Side-chain replacements in a nanobody against a lupin cupin domain

The surface this nanobody covers is mostly beta strand, with a short adjoining loop, and it mixes aromatic and aliphatic side chains with lysines and threonines. It belongs to an (S)-ureidoglycine aminohydrolase cupin domain-containing protein from Lupinus. Every complex described here is a computed model, and every binding outcome is a prediction drawn from such models, not a measurement.

Target, possibly one domain of the full protein: MTISEINGVMIETQPPQSKLEMVGIKNWGVWESAPVKFTKTFTQAQVTAYIVEGKFNFTVEGNAETIELGVGDMANFPIDSIVTFDIIQPLKIRYLVEN

Starting nanobody: DVQLVESGGGLVQAGGSLRVSCAASGRTSSIYGMGWFRQAPGKEREFVAAIDLVNGDPYYADSVKGRFTISRDSAKNTVYLQMNSLKPEDTAVYYCAAGGSRYFFGGVPEEEYDYWGQGTQVTVSS

In silico complex, binder last:
Amino acid sequence: MTISEINGVMIETQPPQSKLEMVGIKNWGVWESAPVKFTKTFTQAQVTAYIVEGKFNFTVEGNAETIELGVGDMANFPIDSIVTFDIIQPLKIRYLVEN
Amino acid sequence: DVQLVESGGGLVQAGGSLRVSCAASGRTSSIYGMGWFRQAPGKEREFVAAIDLVNGDPYYADSVKGRFTISRDSAKNTVYLQMNSLKPEDTAVYYCAAGGSRYFFGGVPEEEYDYWGQGTQVTVSS
């Protein structure tokens, strides 16, 4: 398990099942996408994503580092982040939106 | 039901600008996002841009980021796509789409949209 941060984006690789149960992962939304590259601005809500299937890279504006996440990884994208997502494999995530 | 009507397509020279709009009518309280897709001859329809109608968050395909701007009116029934620095490869039928989950991570996949317009042709000549 590894927790890190890039420009406020919090990354937790492979959180244990006990954490997933604690946060109520089964009640989170589901989102799926084919491979695609797009940029999203998070203006009014933060979003936490947990990867169920596939993988993507992301780059946070203001930082050159590209981060790859895959099955079992979790990330929180805070308000005011501008994130370019590059979905490499067909992706399925569970996600939570918090204001 | 929701109806979507695109307008503003046409012919423009490379390097030029064009603005397309999409007006939503009907049961518009059931839509949480609106966006634009495009389909060039012989290609699959692809995502261009979208806007979350609740919070105003925009989404852009990488190929149009920095050149296109999506916006909405204060009533949230009409969205606009301002297309600047147009290239011949932007030539396509542009489709307006509406729908999506109240809370969605990104309004990029076609599956997020329940309602579609008829499309408007944008042609960029060299």

Numbering runs sequentially along each chain, without an antibody scheme. Initially, the binder's CDR2 and neighboring framework lie along target K37 to Q44, while CDR3 covers a patch that includes target W31, I93 and Y95. Each step modifies the parent, meaning the best binder so far, and is judged against it.

1. Y59->P with F105->L gives a large predicted loss. In the parent, binder Y59 rests against target F38 and K40 and hydrogen-bonds to the lysine, while binder F105 sits among target W31, V47, I93 and Y95. The variant cannot be placed reliably. Proline may distort the CDR2 strand and leucine may fill the CDR3 site poorly, but their effects cannot be separated.

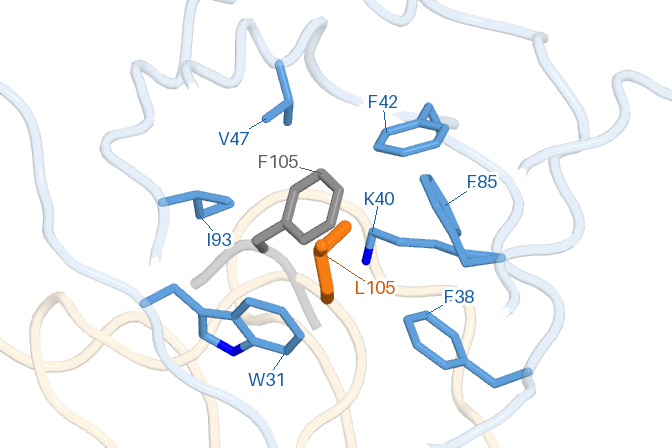
Binder F105->L near target W31, V47 and I93, with the old side chain gray, the new one orange and target residues blue. In every panel, a dashed line is a polar contact in that particular model; the text goes by what most predictions agree on, which may be fewer bonds.

2. With F105->M alone, predicted affinity falls. Methionine is hydrophobic, but it is flexible and lacks the flat ring that lies against target W31 and Y95. No dependable pose emerges, so a need for that shape is only an inference.

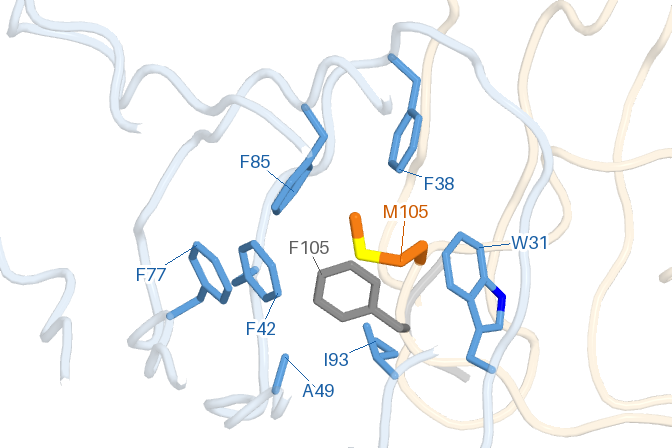
Binder F105->M among target W31, F77, F85 and I93.

3. D57->N, in CDR2, is predicted to be damaging. The aspartate forms a salt bridge with target K40 and hydrogen-bonds to the side chain and backbone of target T43. Asparagine has nearly the same shape without the charge, which suggests that the carboxylate matters, although the variant's placement is uncertain.

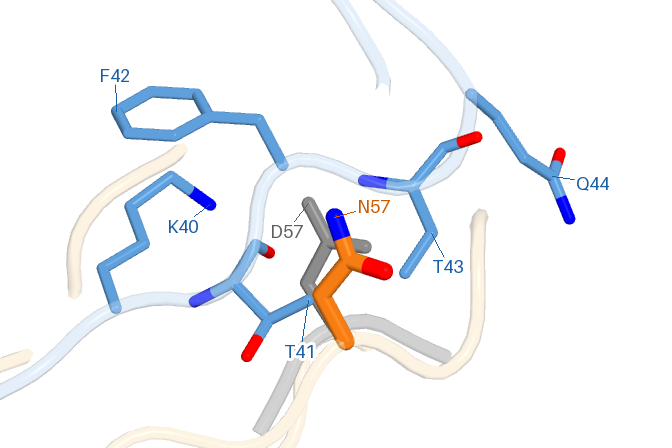
Binder D57->N, overlaid on the parent's pose, beside target K40 and T43.

4. N55->Q, also in CDR2, leaves predicted binding essentially unchanged, and the parent is retained. The longer amide keeps a backbone hydrogen bond to target T43 but gives up asparagine's contacts with target Q44. Elsewhere, binder F104 meets target V97, while binder Y103 and G106 lose their backbone hydrogen bonds to the target. These shifts may roughly cancel.

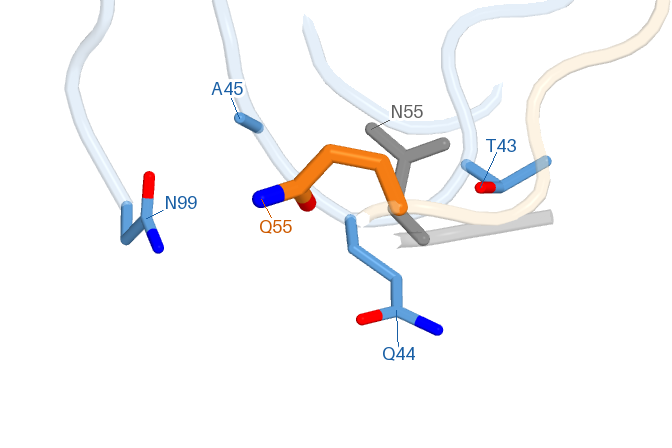
Binder N55->Q next to target T43, Q44 and A45.

5. Y59->I brings a large predicted gain and gives the new parent. Isoleucine still lies against target F38 and K40, without tyrosine's hydrogen bond. Its compact, beta-branched shape probably suits both the binder strand and the nonpolar surface formed by the target's ring and lysine stem. Binder F104 also gains contact with target V97, while binder N55, Y103 and G106 lose backbone hydrogen bonds, so tallying such bonds would mislead here.

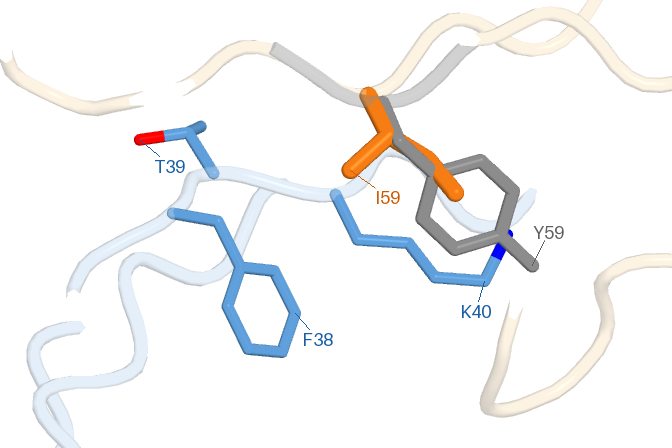
Binder Y59->I against target F38, T39 and K40.

6. Predicted affinity falls sharply with I59->R. The model finds no trustworthy arrangement for this variant. A plausible reason is that arginine removes the nonpolar contact with target F38 and brings a positive charge close to target K40.

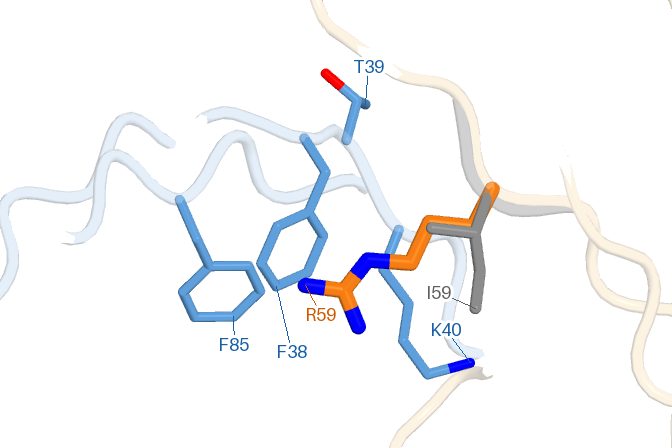
Binder I59->R, superimposed on the parent's pose, near target F38 and K40.

7. I59->L reduces predicted binding. Leucine touches the same target residues, F38 and K40, so the contacts alone do not explain the result. These isomers branch at different carbons, and isoleucine may fit more closely or better support an extended backbone.

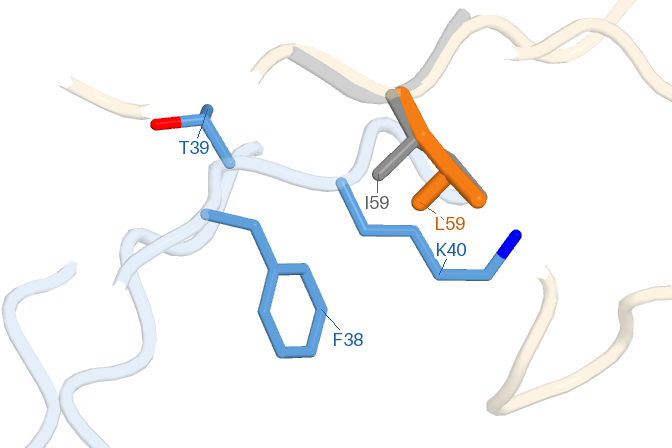
Binder I59->L alongside target F38, T39 and K40.

8. F105->Y is predicted to be strongly damaging. In the current parent, the phenylalanine nestles among target W31, F77, F85 and I93, and its backbone hydrogen-bonds to W31. Tyrosine retains only the packing against W31 and I93, and binder F104 leaves target V97. The added hydroxyl is probably hard to accommodate in so nonpolar a pocket.

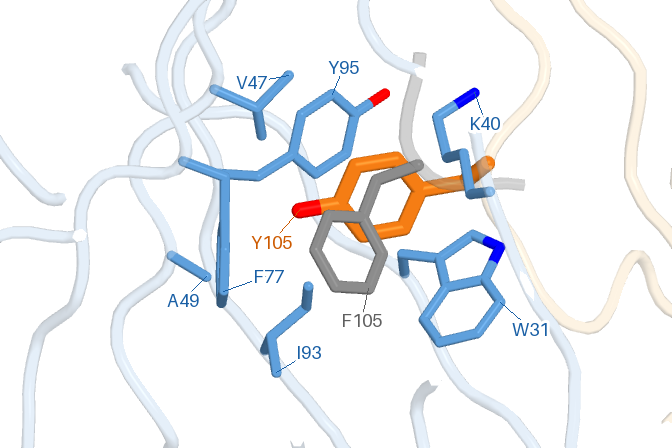
Binder F105->Y with target W31, F77, I93 and Y95.

9. Combining D57->Q with F104->K produces a large predicted loss. Glutamine hydrogen-bonds to target K40 and the backbone of T43 and A45, but loses aspartate's contact with T41 and its bond to the T43 side chain. Lysine merely grazes target V30, W31 and Y95, where phenylalanine leaned on V97. Binder F105 also shifts from target F77 and F85 toward Y95. Either replacement could be responsible.

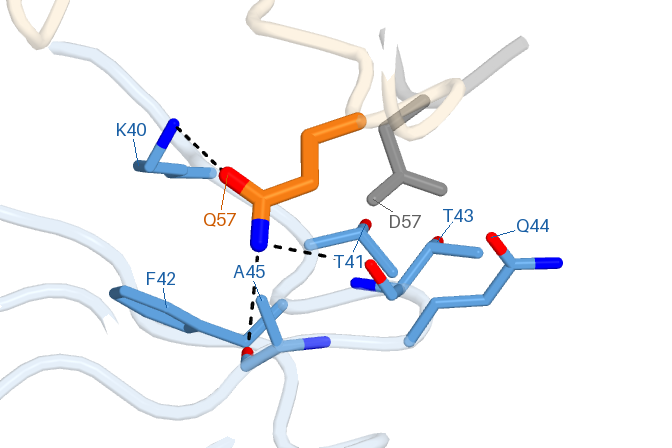
Binder D57->Q along target K40 to A45.

10. P58->I, in CDR2, probably reduces predicted binding and is not kept. Isoleucine preserves the main-chain pairing with target T41 and adds a hydrogen bond from its backbone, but loses proline's packing there. Although binder N55 regains its bond to target T43, binder D57, F104 and F105 each lose some packing, which may outweigh the additions.

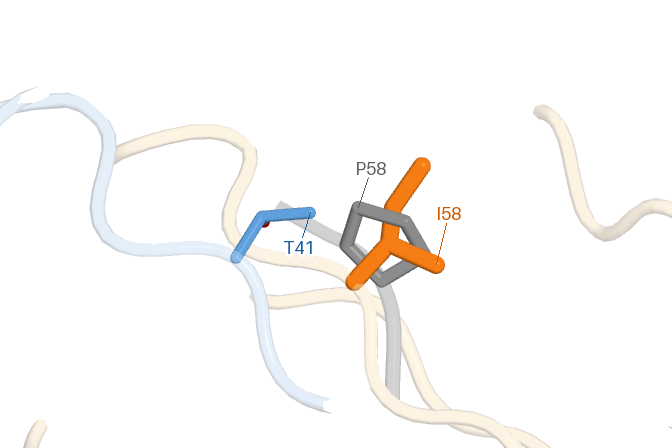
Binder P58->I beside target T41.

11. With P109->R and E112->D together in CDR3, predicted affinity falls. Proline rests on target W31 and S33, whereas arginine leaves W31, lies along E32 and S33 and bonds to the E32 backbone. The shorter aspartate loses glutamate's hydrogen bond to target W31, and binder V108 parts from target V36. Poorer engagement of the tryptophan is a reasonable guess, but neither replacement can be singled out.

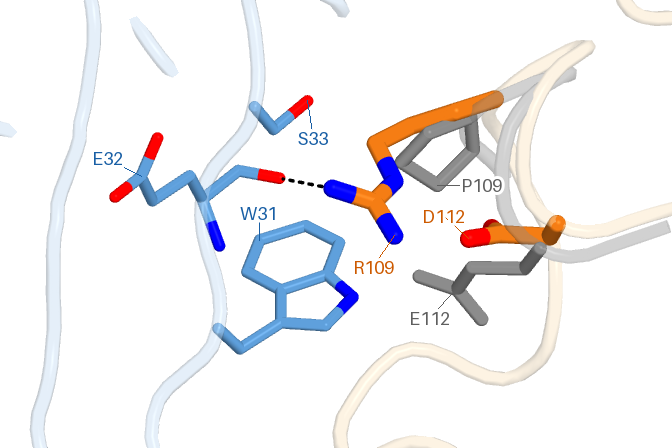
Binder P109->R and E112->D near target W31, E32 and S33.

12. E112->F greatly reduces predicted binding. Phenylalanine lies against target W31 but cannot reproduce glutamate's hydrogen bond, and a restored backbone bond from binder G106 to W31 does not compensate. This side of the tryptophan seems to favor a polar partner, presumably an acceptor for its indole NH.

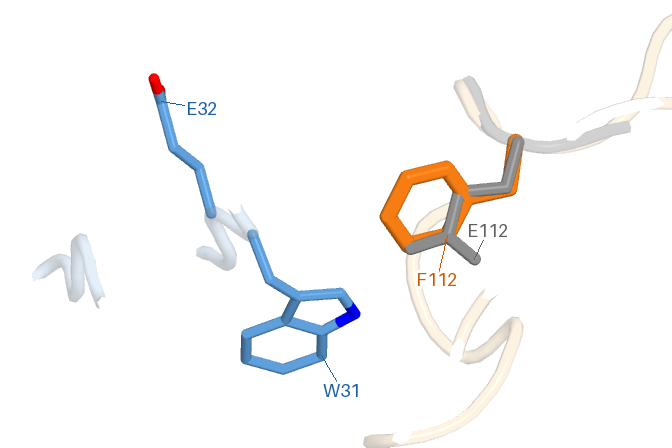
Binder E112->F next to target W31 and E32.

13. D57->H carries a large predicted loss. Aspartate fits against target T41 and T43 and hydrogen-bonds to the latter, while the histidine variant has no well-defined binding mode. A bulkier, mostly neutral ring probably cannot mimic the small carboxylate.

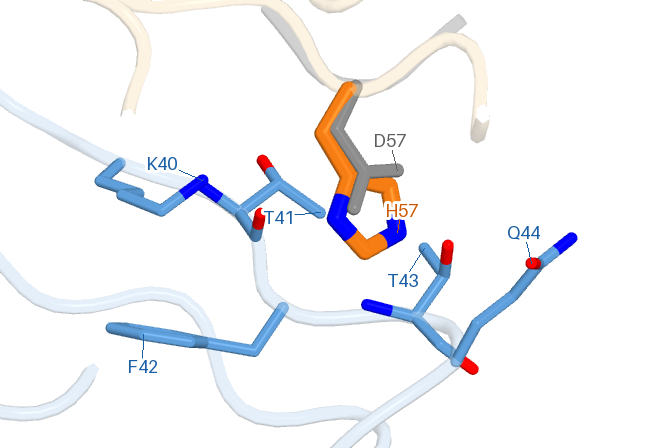
Binder D57->H, placed on the parent's pose, along target K40 to Q44.

14. The pair F104->Q and F105->H is predicted to be severely damaging. The parent's rings cover target V97 and the pocket lined by target W31, F77, F85 and I93. Making both positions more polar likely weakens hydrophobic burial, but the modeled complex is too uncertain to show this, and the individual effects are unknown.

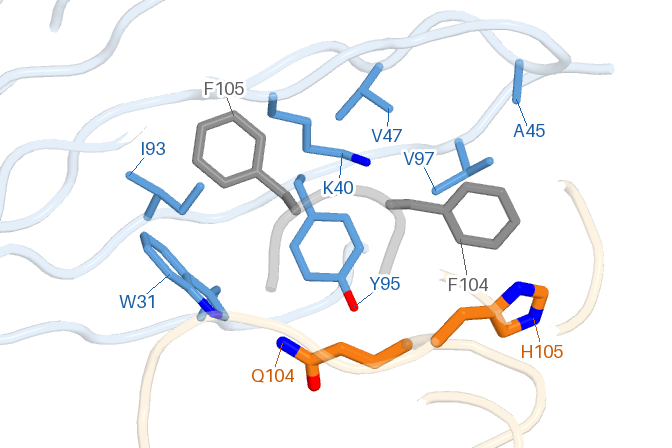
Binder F104->Q and F105->H, overlaid on the parent's pose, near target W31, I93, Y95 and V97.

15. After I59->Q, predicted affinity falls steeply. No reliable pose shows what replaces isoleucine's contacts with target F38 and K40. Glutamine is neutral, so charge repulsion cannot be the only hazard here. Taken together, the variants at this position suggest a preference for a nonpolar, beta-branched side chain.

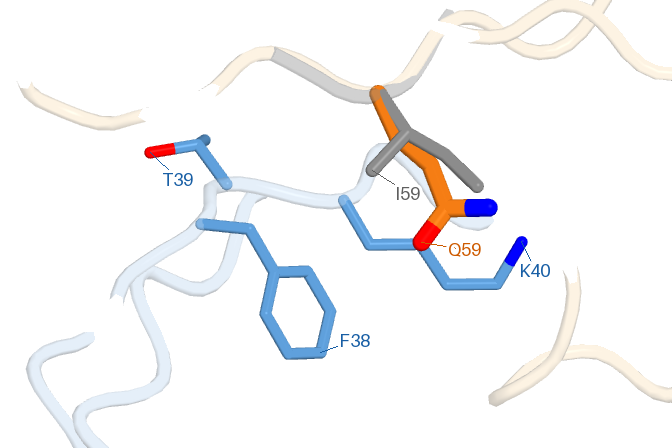
Binder I59->Q, superimposed on the parent's pose, by target F38, T39 and K40.

16. N55->L with P58->V greatly improves predicted binding, and both pass into the new parent. Leucine settles against target A45 instead of Q44, and its backbone hydrogen-bonds to target T43 and Q44. Valine keeps proline's main-chain pairing and packing with target T41 while adding a backbone hydrogen bond, plausibly through the NH that proline lacks. Binder D57 loses some packing against target T43. This step alone cannot apportion the credit.

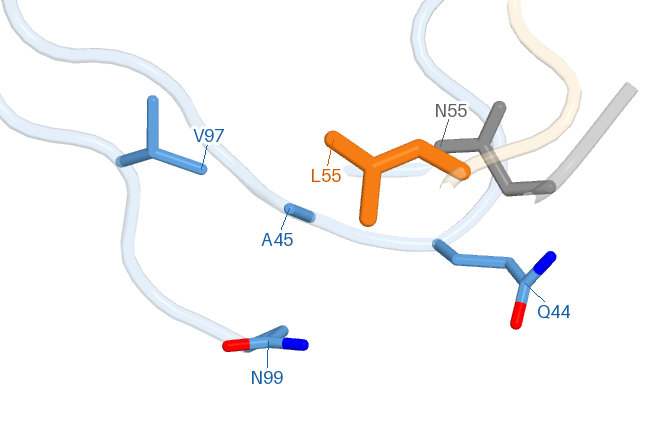
Binder N55->L, with the old binder laid onto the new pose, near target Q44, A45, V97 and N99.

17. P109->G is predicted to be advantageous and is carried forward. Glycine gives up proline's contacts with target W31 and S33 and makes no lasting ones itself, but neighboring binder V108 now reaches W31. Removing the rigid ring may let CDR3 settle more comfortably around the tryptophan.

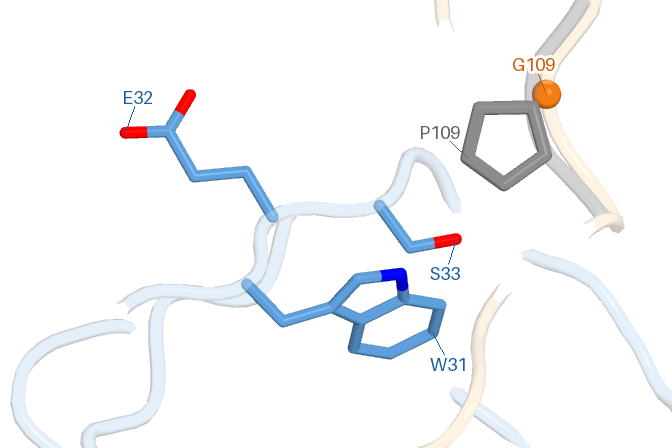
Binder P109->G beside target W31, E32 and S33.

18. F105->S gives a predicted loss. Phenylalanine now contacts target W31, A49, F77, F85 and I93, of which serine reaches only W31. Binder F104 picks up contacts with target W31 and F85. That partial substitution may explain why the loss is milder than with tyrosine, although the parents differ.

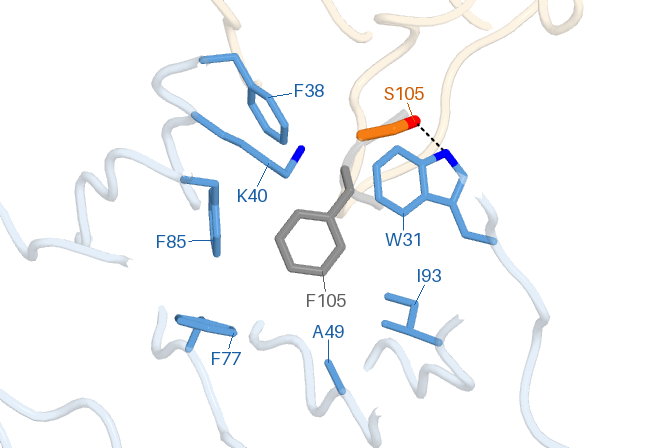
Binder F105->S among target W31, A49, F77, F85 and I93.

19. The reversion L55->N sharply reduces predicted binding. Asparagine keeps the backbone hydrogen bonds to target T43 and Q44, but rests on Q44 instead of A45. Binder F105 regains a backbone bond to target W31 without offsetting the loss. Because binder V58 stays in place, this isolates a substantial contribution from leucine, probably through nonpolar contact at target A45. Valine's own contribution remains unresolved.

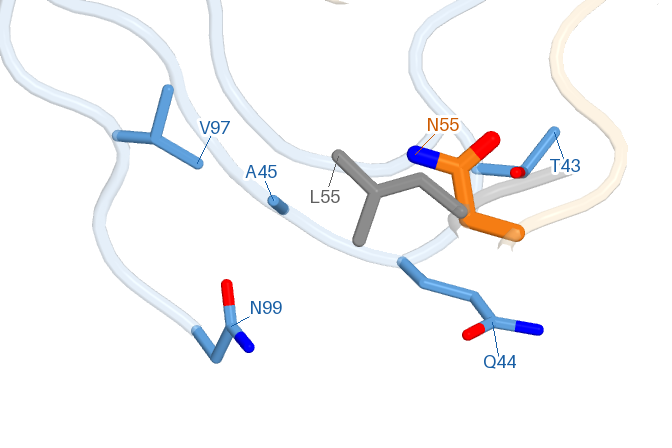
Binder L55->N near target T43, Q44 and A45.

The best design overall comes from step 17. It carries N55->L, P58->V, Y59->I and P109->G, has a confidently modeled interface, and shows a large predicted gain over the start.

Final nanobody: DVQLVESGGGLVQAGGSLRVSCAASGRTSSIYGMGWFRQAPGKEREFVAAIDLVLGDVIYADSVKGRFTISRDSAKNTVYLQMNSLKPEDTAVYYCAAGGSRYFFGGVGEEEYDYWGQGTQVTVSS

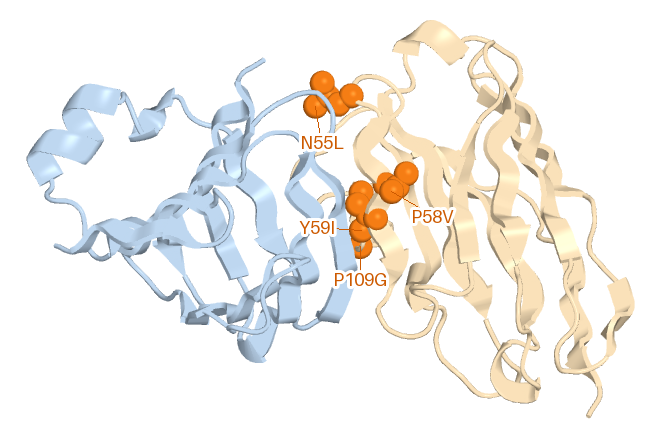
The final complex, with the target pale blue, the binder pale orange and side chains that differ from the start as orange spheres.

The predictions favor a binder that pairs with the target's exposed strand and fills the nearby hydrophobic pocket. Binder V58, Y60 and D62 make main-chain hydrogen bonds with target T41, T39 and K37, and D62 adds a salt bridge to K37, though the framework positions go untested. In CDR2, the preferred side chains are leucine at 55 against target A45, a short acid at 57 between target K40 and T43, and isoleucine at 59 over target F38 and K40.

In CDR3, the models favor phenylalanine at 105 in the pocket, glutamate at 112 to hydrogen-bond with target W31, and glycine at 109, which appears to help binder V108 reach that same ring. Phenylalanine at 104 is the cautious choice, since it is never replaced alone. The replacements to avoid on this predicted evidence are polar or positive side chains at binder position 59, loss of the aspartate at 57, a return to asparagine at 55, phenylalanine at 112, and smaller, more flexible or more polar residues at 105.